# Mutating a minibinder against a general stress protein's split barrel domain

The surface this minibinder covers combines strands, loops and helices, with aromatic and aliphatic side chains lying beside polar and charged ones. It belongs to the general stress protein FMN-binding split barrel domain-containing protein from Chloroflexota.

Target sequence: MVTNKSITDFLFKVHIAILSIGRKDNSPHSTPVWYQYESDYTVWFLASKGTQKSKLLEIGKAVSLVVQTESDPYQYASIEGHITNISEGDMEKDLRPIAKRYLGEEGGDEFVASFEEWNSSRYTVAIDKIMTMGISDD

Starting binder, 80 residues: MSELTPEEREVLQRLVVKYVAPEEIQKDLRKLLKSKSPEDEEKFVEKYRPIVDQIKRQYEEEIGVKVTDEQLIEMLRQLQ

Folding the sequences together gives this model.
Amino acid sequence: MVTNKSITDFLFKVHIAILSIGRKDNSPHSTPVWYQYESDYTVWFLASKGTQKSKLLEIGKAVSLVVQTESDPYQYASIEGHITNISEGDMEKDLRPIAKRYLGEEGGDEFVASFEEWNSSRYTVAIDKIMTMGISDD
Amino acid sequence: MSELTPEEREVLQRLVVKYVAPEEIQKDLRKLLKSKSPEDEEKFVEKYRPIVDQIKRQYEEEIGVKVTDEQLIEMLRQLQ
């Protein structure tokens, strides 16, 4: 899939992101997540073990992620994709970088230090389709 | 402390969605909001200092008002 620079620049910035996971015969499970877009056209997020997310997600599972601005100018990207990797979350490789992304360098380090134990998985989404509003090259 | 205006409520809600996304924080926040213990408030703020500080900083940038830790927790109770 080819994504233009304006869209990728938007995705690299820190935004509110809402993950939706479909369920058979029920409404989707939707929750906010910290996300990270990667230059290989994937996004990843962390989810704690024992949660609804962890019970619903498996390799191949279709998910959607809406990433939006919080103020003017209002923009969003609606990402449709599927899980291609689930791995044991790593405090140094996963939690620290995403915490620094959302909280800054010092805040991220302090956040990681606050955990005596941390039991999460890393979920990688291959992007199948992106639809946008308000994001333009022009 | 007075009730949040619609603008203050909207800003705070967005900041919570953005910074209280990790499930570990959400779980601890729900426990705190059911408790009215000052000790539990101190423990939450101490554990999640970077989250609390980020919300306070961004709130000040958007609304123009500095709030204390205690005021922030009371404001979060109003979002209930």
């Amino acid at each position: 899939m080819v994504t233009n620079k304006s869209i990728t620049d938007f995705l690299f910035k820190v935004h509110i992101a809402i993950l939706s996971i479909g369920r058979k015969d029920n409404s989707p499970h939707s929750t906010p997540v910290w996300y990270q877009y990667e230059s290989d056209y994937t996004v990843w997020f962390l989810a704690s073990k024992g949660t609804q997310k962890s019970k619903l997600l498996e390799i191949g599972k279709a998910v959607s992620l809406v990433v939006q601005t919080e103020s003017d100018p209002y923009q969003y990207a609606s990402i449709e994709g599927h899980i291609t990797n689930i791995s044991e979350g790593d405090m140094e490789k996963d939690l620290r970088p995403i915490a620094k992304r959302y909280l800054g360098e010092e805040g991220g380090d302090e956040f990681v230090a606050s955990f005596e134990e941390w039991n999460s998985s890393r979920y990688t989404v291959a992007i199948d389709k992106i639809m946008t509003m308000g994001i333009s090259d022009d | 402390m007075s009730e949040l205006t619609p603008e203050e409520r909207e800003v705070l809600q967005r900041l919570v969605v953005k910074y209280v996304a990790p499930e570990e924080i959400q779980k601890d926040l729900r426990k705190l909001l059911k408790s009215k213990s000052p000790e539990d408030e101190e423990k939450f703020v101490e554990k999640y200092r970077p989250i609390v500080d980020q919300i306070k900083r961004q709130y000040e940038e958007e609304i123009g008002v500095k709030v204390t830790d205690e005021q922030l927790i009371e404001m979060l109770r109003q979002l209930q």

Every structure and outcome here is a computer's prediction about the interface, with no laboratory measurement behind it. Each candidate mutates the best binder so far, called the incumbent, and is compared with it.

## 1. Glu24Ile

Glu24, in binder helix 2, hydrogen-bonds to the target's Ser48, Trp118 and Ser120 and rests against its Phe115. With isoleucine there, the candidate is expected to be a far weaker binder and is dropped. No reliable binding arrangement emerges, probably because a hydrocarbon side chain cannot accept those hydrogen bonds.

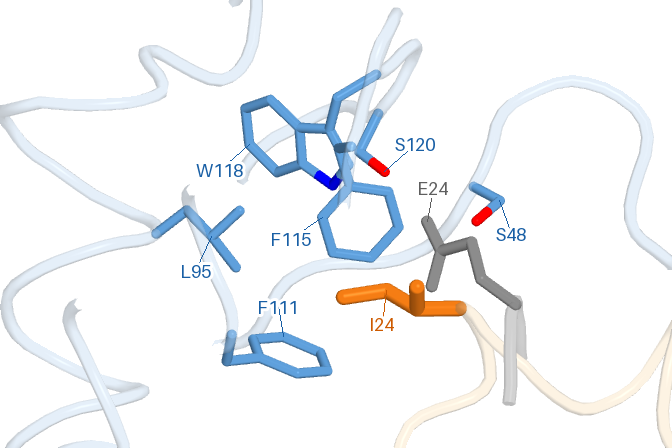
Glu24Ile, with the old side chain gray, the new one orange, and target residues, including Ser48, Trp118 and Ser120, blue. These views use one predicted model apiece and draw its polar contacts as dashes; the discussion ignores those that don't recur across predictions.

## 2. Glu23Leu

The binder's neighboring Glu23 hydrogen-bonds to the backbone and side chain of target Ser48, touches Thr51 and forms a salt bridge with Lys53. Leucine is expected to make a much weaker binder, so the incumbent stays. The candidate cannot be placed with confidence, which suggests that nonpolar bulk is no substitute for an acid here.

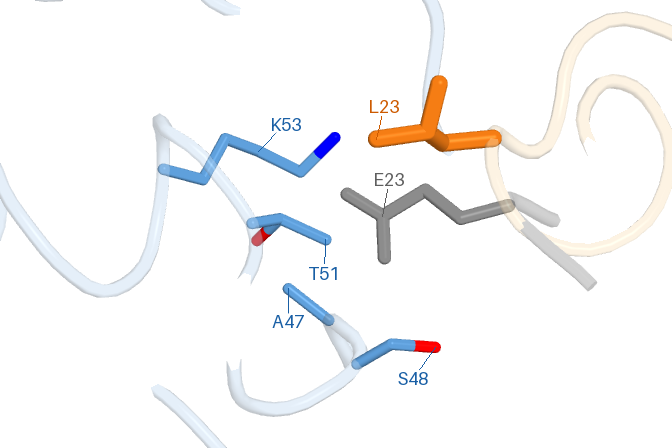
Glu23Leu beside target Ser48, Thr51 and Lys53.

## 3. Glu23Gly

Glycine removes the side chain that reaches target Ser48, Thr51 and Lys53. Again a far weaker binder is expected, and Glu23 remains. The docking is uncertain. Lost charge is a likely cause shared with leucine, and glycine may also loosen the start of helix 2.

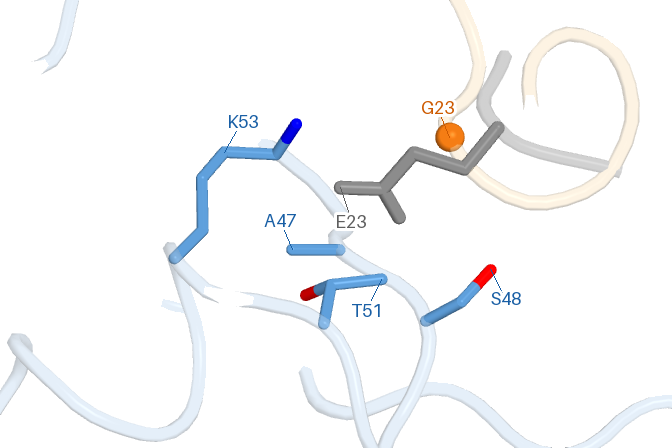
Glu23Gly beside target Ala47, Ser48, Thr51 and Lys53.

## 4. Arg14Val, Arg49Lys and Pro50His

Arg14, in binder helix 1, hydrogen-bonds to the backbone of target Glu70. In helix 3, Arg49 grazes target Glu110, while Pro50 lies against target Gly107, Glu110 and Phe111. This candidate is expected to be a much weaker binder and is discarded.

Val14 touches Glu70 without the hydrogen bond, Lys49 has no lasting contact, and His50 loses Phe111, which binder Pro22 now meets. Either loss could matter, but the effects cannot be separated.

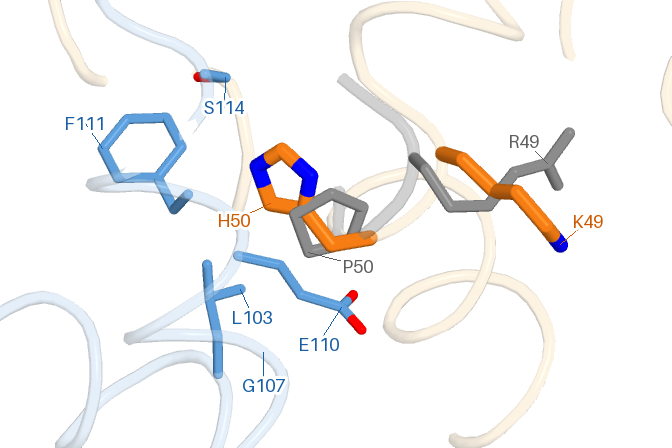
Pro50His and Arg49Lys near target Gly107, Glu110 and Phe111.

## 5. Ala21Ile, Glu24Leu and Tyr48Phe

Ala21, in a binder loop, sits against target Pro32 and Val33. Glu24 bonds to target Ser48, Trp118 and Ser120, and Tyr48 leans on target Phe111. The prediction is a far weaker binder, leaving the incumbent in place. No dependable complex forms in the model. Losing Glu24's hydrogen bonds may be enough, as candidate 1 suggests, though the other mutations could contribute.

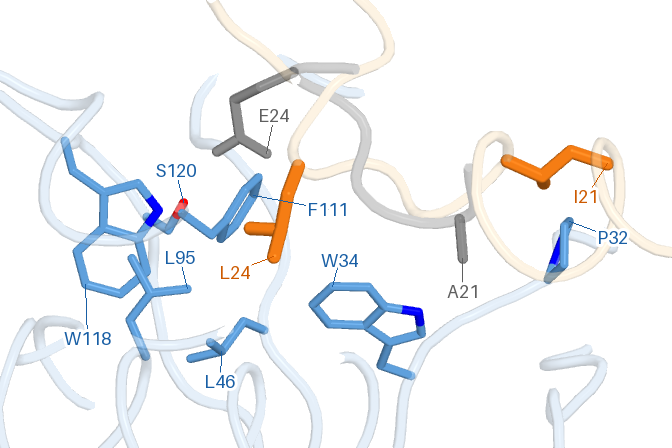
Glu24Leu and Ala21Ile near target Pro32, Trp34, Trp118 and Ser120.

## 6. Pro22Trp

Pro22, in the loop before binder helix 2, lies against target Trp34. Tryptophan is expected to give a much weaker binder and is not kept. The candidate's position on the target is unresolved. Plausibly the large indole does not fit, or the loop needs proline's rigidity.

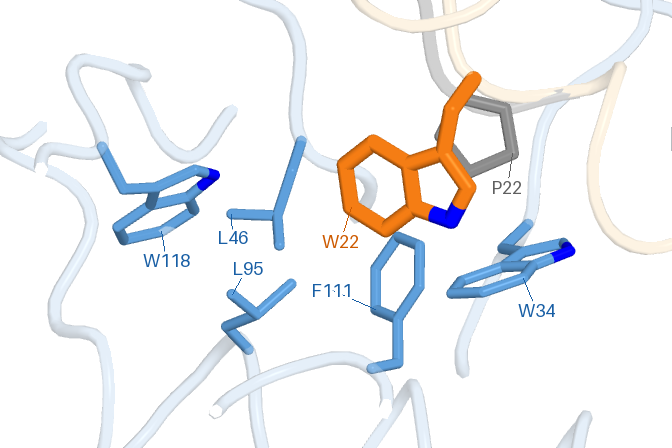
Pro22Trp among target Trp34, Leu46, Phe111 and Trp118.

## 7. Tyr19Glu, Glu23Val and Glu24Leu

Binder Tyr19 touches target Leu103, while Glu23 and Glu24 supply the polar bonds around target Ser48. Replacing all three is expected to yield a far weaker binder, and the incumbent holds. The model offers no trustworthy placement, consistent with the earlier removal of either acid. Glu19's share is unknown.

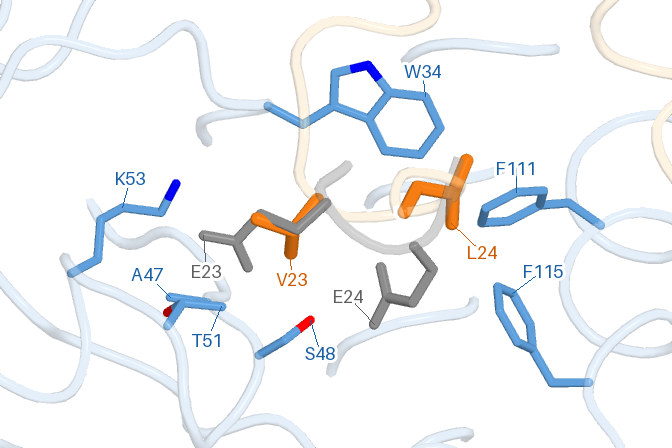
Glu24Leu and Glu23Val, laid onto the incumbent's pose, near target Ser48, Lys53 and Phe115.

## 8. Tyr48Ser

The ring of Tyr48, in binder helix 3, meets target Phe111. With serine, the candidate is expected to be a weaker binder, so tyrosine stays. The new residue makes no persistent contact. Binder Ala21 gains target Trp34 as Ile51 loses it, and binder Pro22 gains Phe111. These shifts apparently fail to replace the aromatic packing.

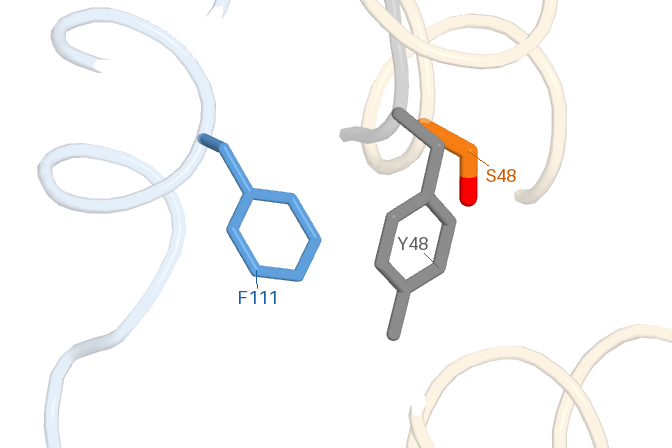
Tyr48Ser beside target Phe111.

## 9. Glu23Asn, Ile25Gln and Leu29Val

In binder helix 2, Glu23 pairs with target Lys53, Ile25 touches target Phe111, and Leu29 has no stable target partner. A much weaker binder is expected, and none of the mutations is retained. The new contacts cannot be read reliably. Removing the charge and putting a polar amide beside Phe111 are both plausible causes.

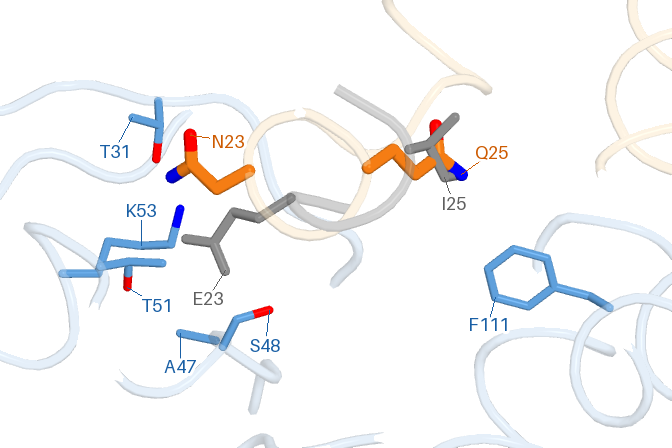
Glu23Asn and Ile25Gln, laid onto the incumbent's pose, near target Ser48, Lys53 and Phe111.

## 10. Glu23Asp

Aspartate shortens the acid that meets target Ser48, Thr51 and Lys53 by one methylene. This candidate is expected to be a stronger binder and becomes the incumbent.

Asp23 keeps the salt bridge, the bond to Ser48's backbone and the packing against Ser48 and Thr51. It gives up the bond to Ser48's side chain and the packing against Lys53. Binder Pro22 gains target Phe111, although that also happens in rejected candidates. The shorter acid may seat the helix better while preserving the charge that every other replacement here removes.

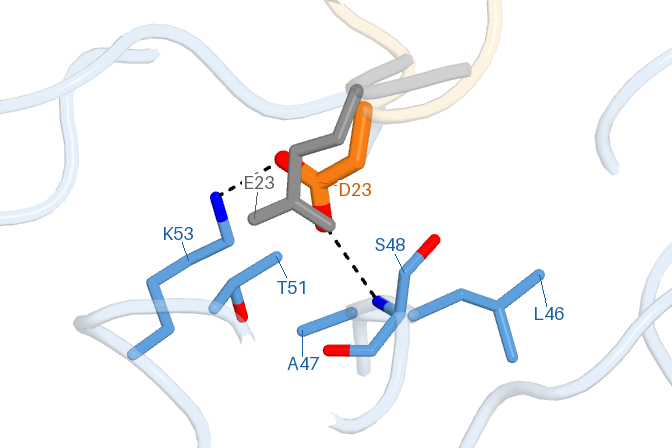
Glu23Asp beside target Ser48, Thr51 and Lys53.

## 11. Ile51Val

Ile51, in binder helix 3, nestles against target Trp34, Leu103 and Phe111. Trimming it to valine is expected to produce a stronger binder, and the mutation joins Asp23 in the incumbent. Val51 keeps Leu103 and Phe111 but no longer reaches Trp34. Relief of crowding is possible, though the contacts alone do not explain the gain.

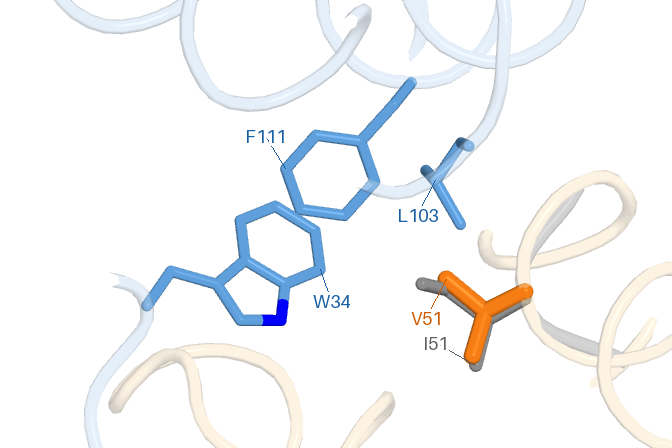
Ile51Val among target Trp34, Leu103 and Phe111.

## 12. Lys27Glu

Lys27, in binder helix 2, has no sustained contact with the target. Reversing its charge leaves predicted binding about the same, so the incumbent stands. Glu27 also finds no partner, which probably explains the indifference, although binder Ala21 picks up target Trp34.

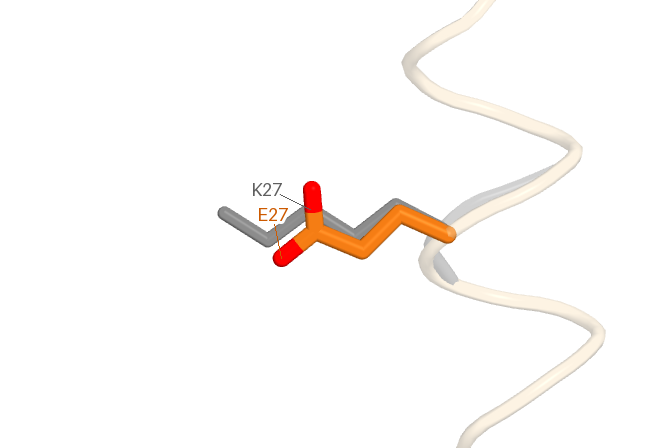
Lys27Glu, with no target residue close enough to draw.

## 13. Gln13Glu

Gln13 lies in binder helix 1 without steadily engaging the target. The glutamate version is expected to be a comparable binder and is not adopted. Glu13 stays unengaged too, so its charge likely has little to act on.

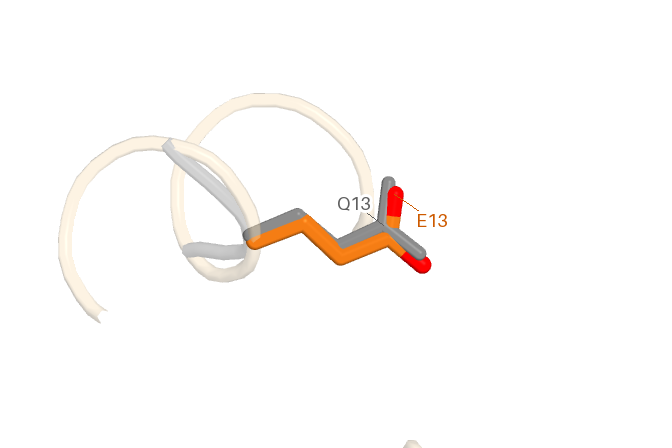
Gln13Glu, with no target residue near enough to show.

## 14. Glu8Gln, Gln13Glu and Glu42Leu

Glu8 and Gln13 in binder helix 1, and Glu42 in helix 3, all lack regular target contacts. Expected binding is essentially unchanged, and so the incumbent continues. None of the replacements settles against the target, suggesting that these positions have little influence on the interface.

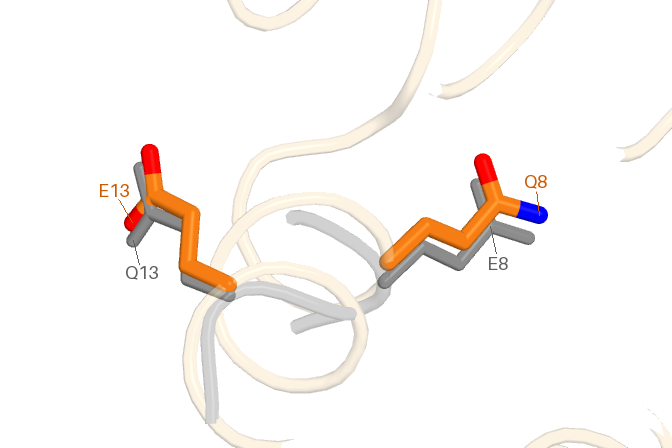
Glu8Gln and Gln13Glu, with no target residue within drawing range.

## 15. Ile25Val, Lys27Glu and Glu62Gln

Binder Ile25 rests on target Phe111, whereas Lys27 and helix 3's Glu62 have no consistent target partners. Together the mutations are expected to make a stronger binder, and all three are carried forward.

Val25 keeps Phe111, Glu27 remains free, and Gln62 brushes target Glu70 and Ser71. Elsewhere, binder Lys18 gains a hydrogen bond to target Val14's backbone and contact with His15, while binder Ala21 meets target Trp34. A subtle reseating may be responsible. Lys27Glu alone is neutral, which points toward the other mutations without singling out either.

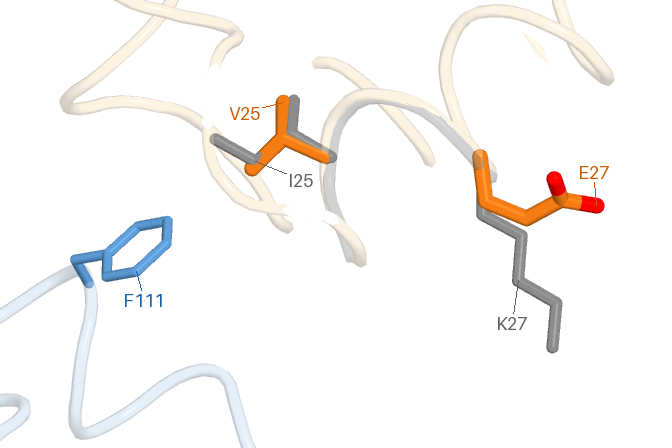
Ile25Val and Lys27Glu, shown with target Phe111.

## 16. Tyr19Phe

In the incumbent, helix 1's Tyr19 only skims target Trp34, Tyr102 and Leu103. Without its hydroxyl, the candidate is expected to be a far weaker binder, and tyrosine is retained.

Phe19 now lies against target Phe111, and binder Arg57 forms a salt bridge with target Glu106. However, binder Arg14 loses its bond to target Glu70's backbone, and binder Val17 leaves target Ile16 and Pro32. The ring may draw helix 1 out of place, so that new contacts come at the cost of more useful ones.

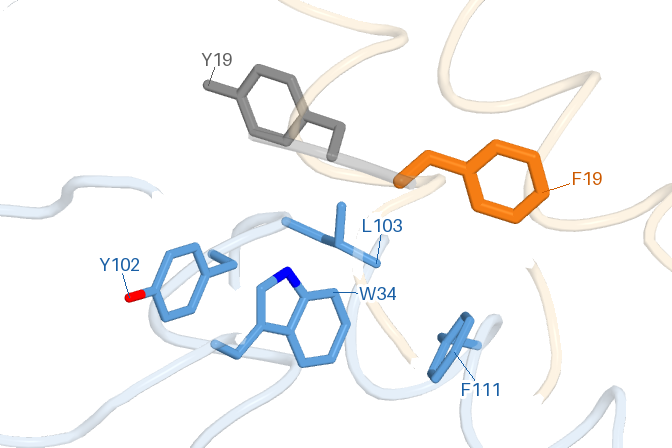
Tyr19Phe among target Trp34, Tyr102, Leu103 and Phe111.

## What this target wants from a binder

The best design is candidate 15, which carries Glu23Asp, Ile25Val, Lys27Glu, Ile51Val and Glu62Gln. It is expected to be a far stronger binder than the start, and its interface is confidently modelled.

Final sequence: MSELTPEEREVLQRLVVKYVAPDEVQEDLRKLLKSKSPEDEEKFVEKYRPVVDQIKRQYEEQIGVKVTDEQLIEMLRQLQ

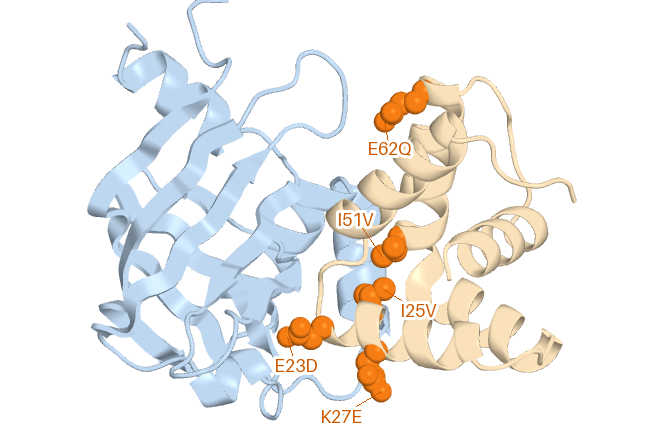
The final complex, with the target pale blue, the binder pale orange, and side chains that differ from the start as orange spheres.

The predictions favor two acids at the start of binder helix 2: aspartate at 23, facing target Ser48 and Lys53, and glutamate at 24, bonding to target Ser48, Trp118 and Ser120. Over the target's hydrophobic Trp34, Leu103 and Phe111, they favor the binder's compact Pro22 and Val51 alongside the ring of Tyr48. Valine at 25 also suits this patch, though it is tested only in combination.

In binder helix 1, Arg14 and Lys18 engage target Glu70 and Val17 covers target Ile16 and Pro32, but none is mutated alone. Tyrosine is strongly preferred to phenylalanine at binder position 19, despite its light contacts.

The predictions argue against removing either acid, putting a bulky ring at binder position 22, or shrinking Tyr48 to serine. Charge changes away from the interface appear to offer little by themselves.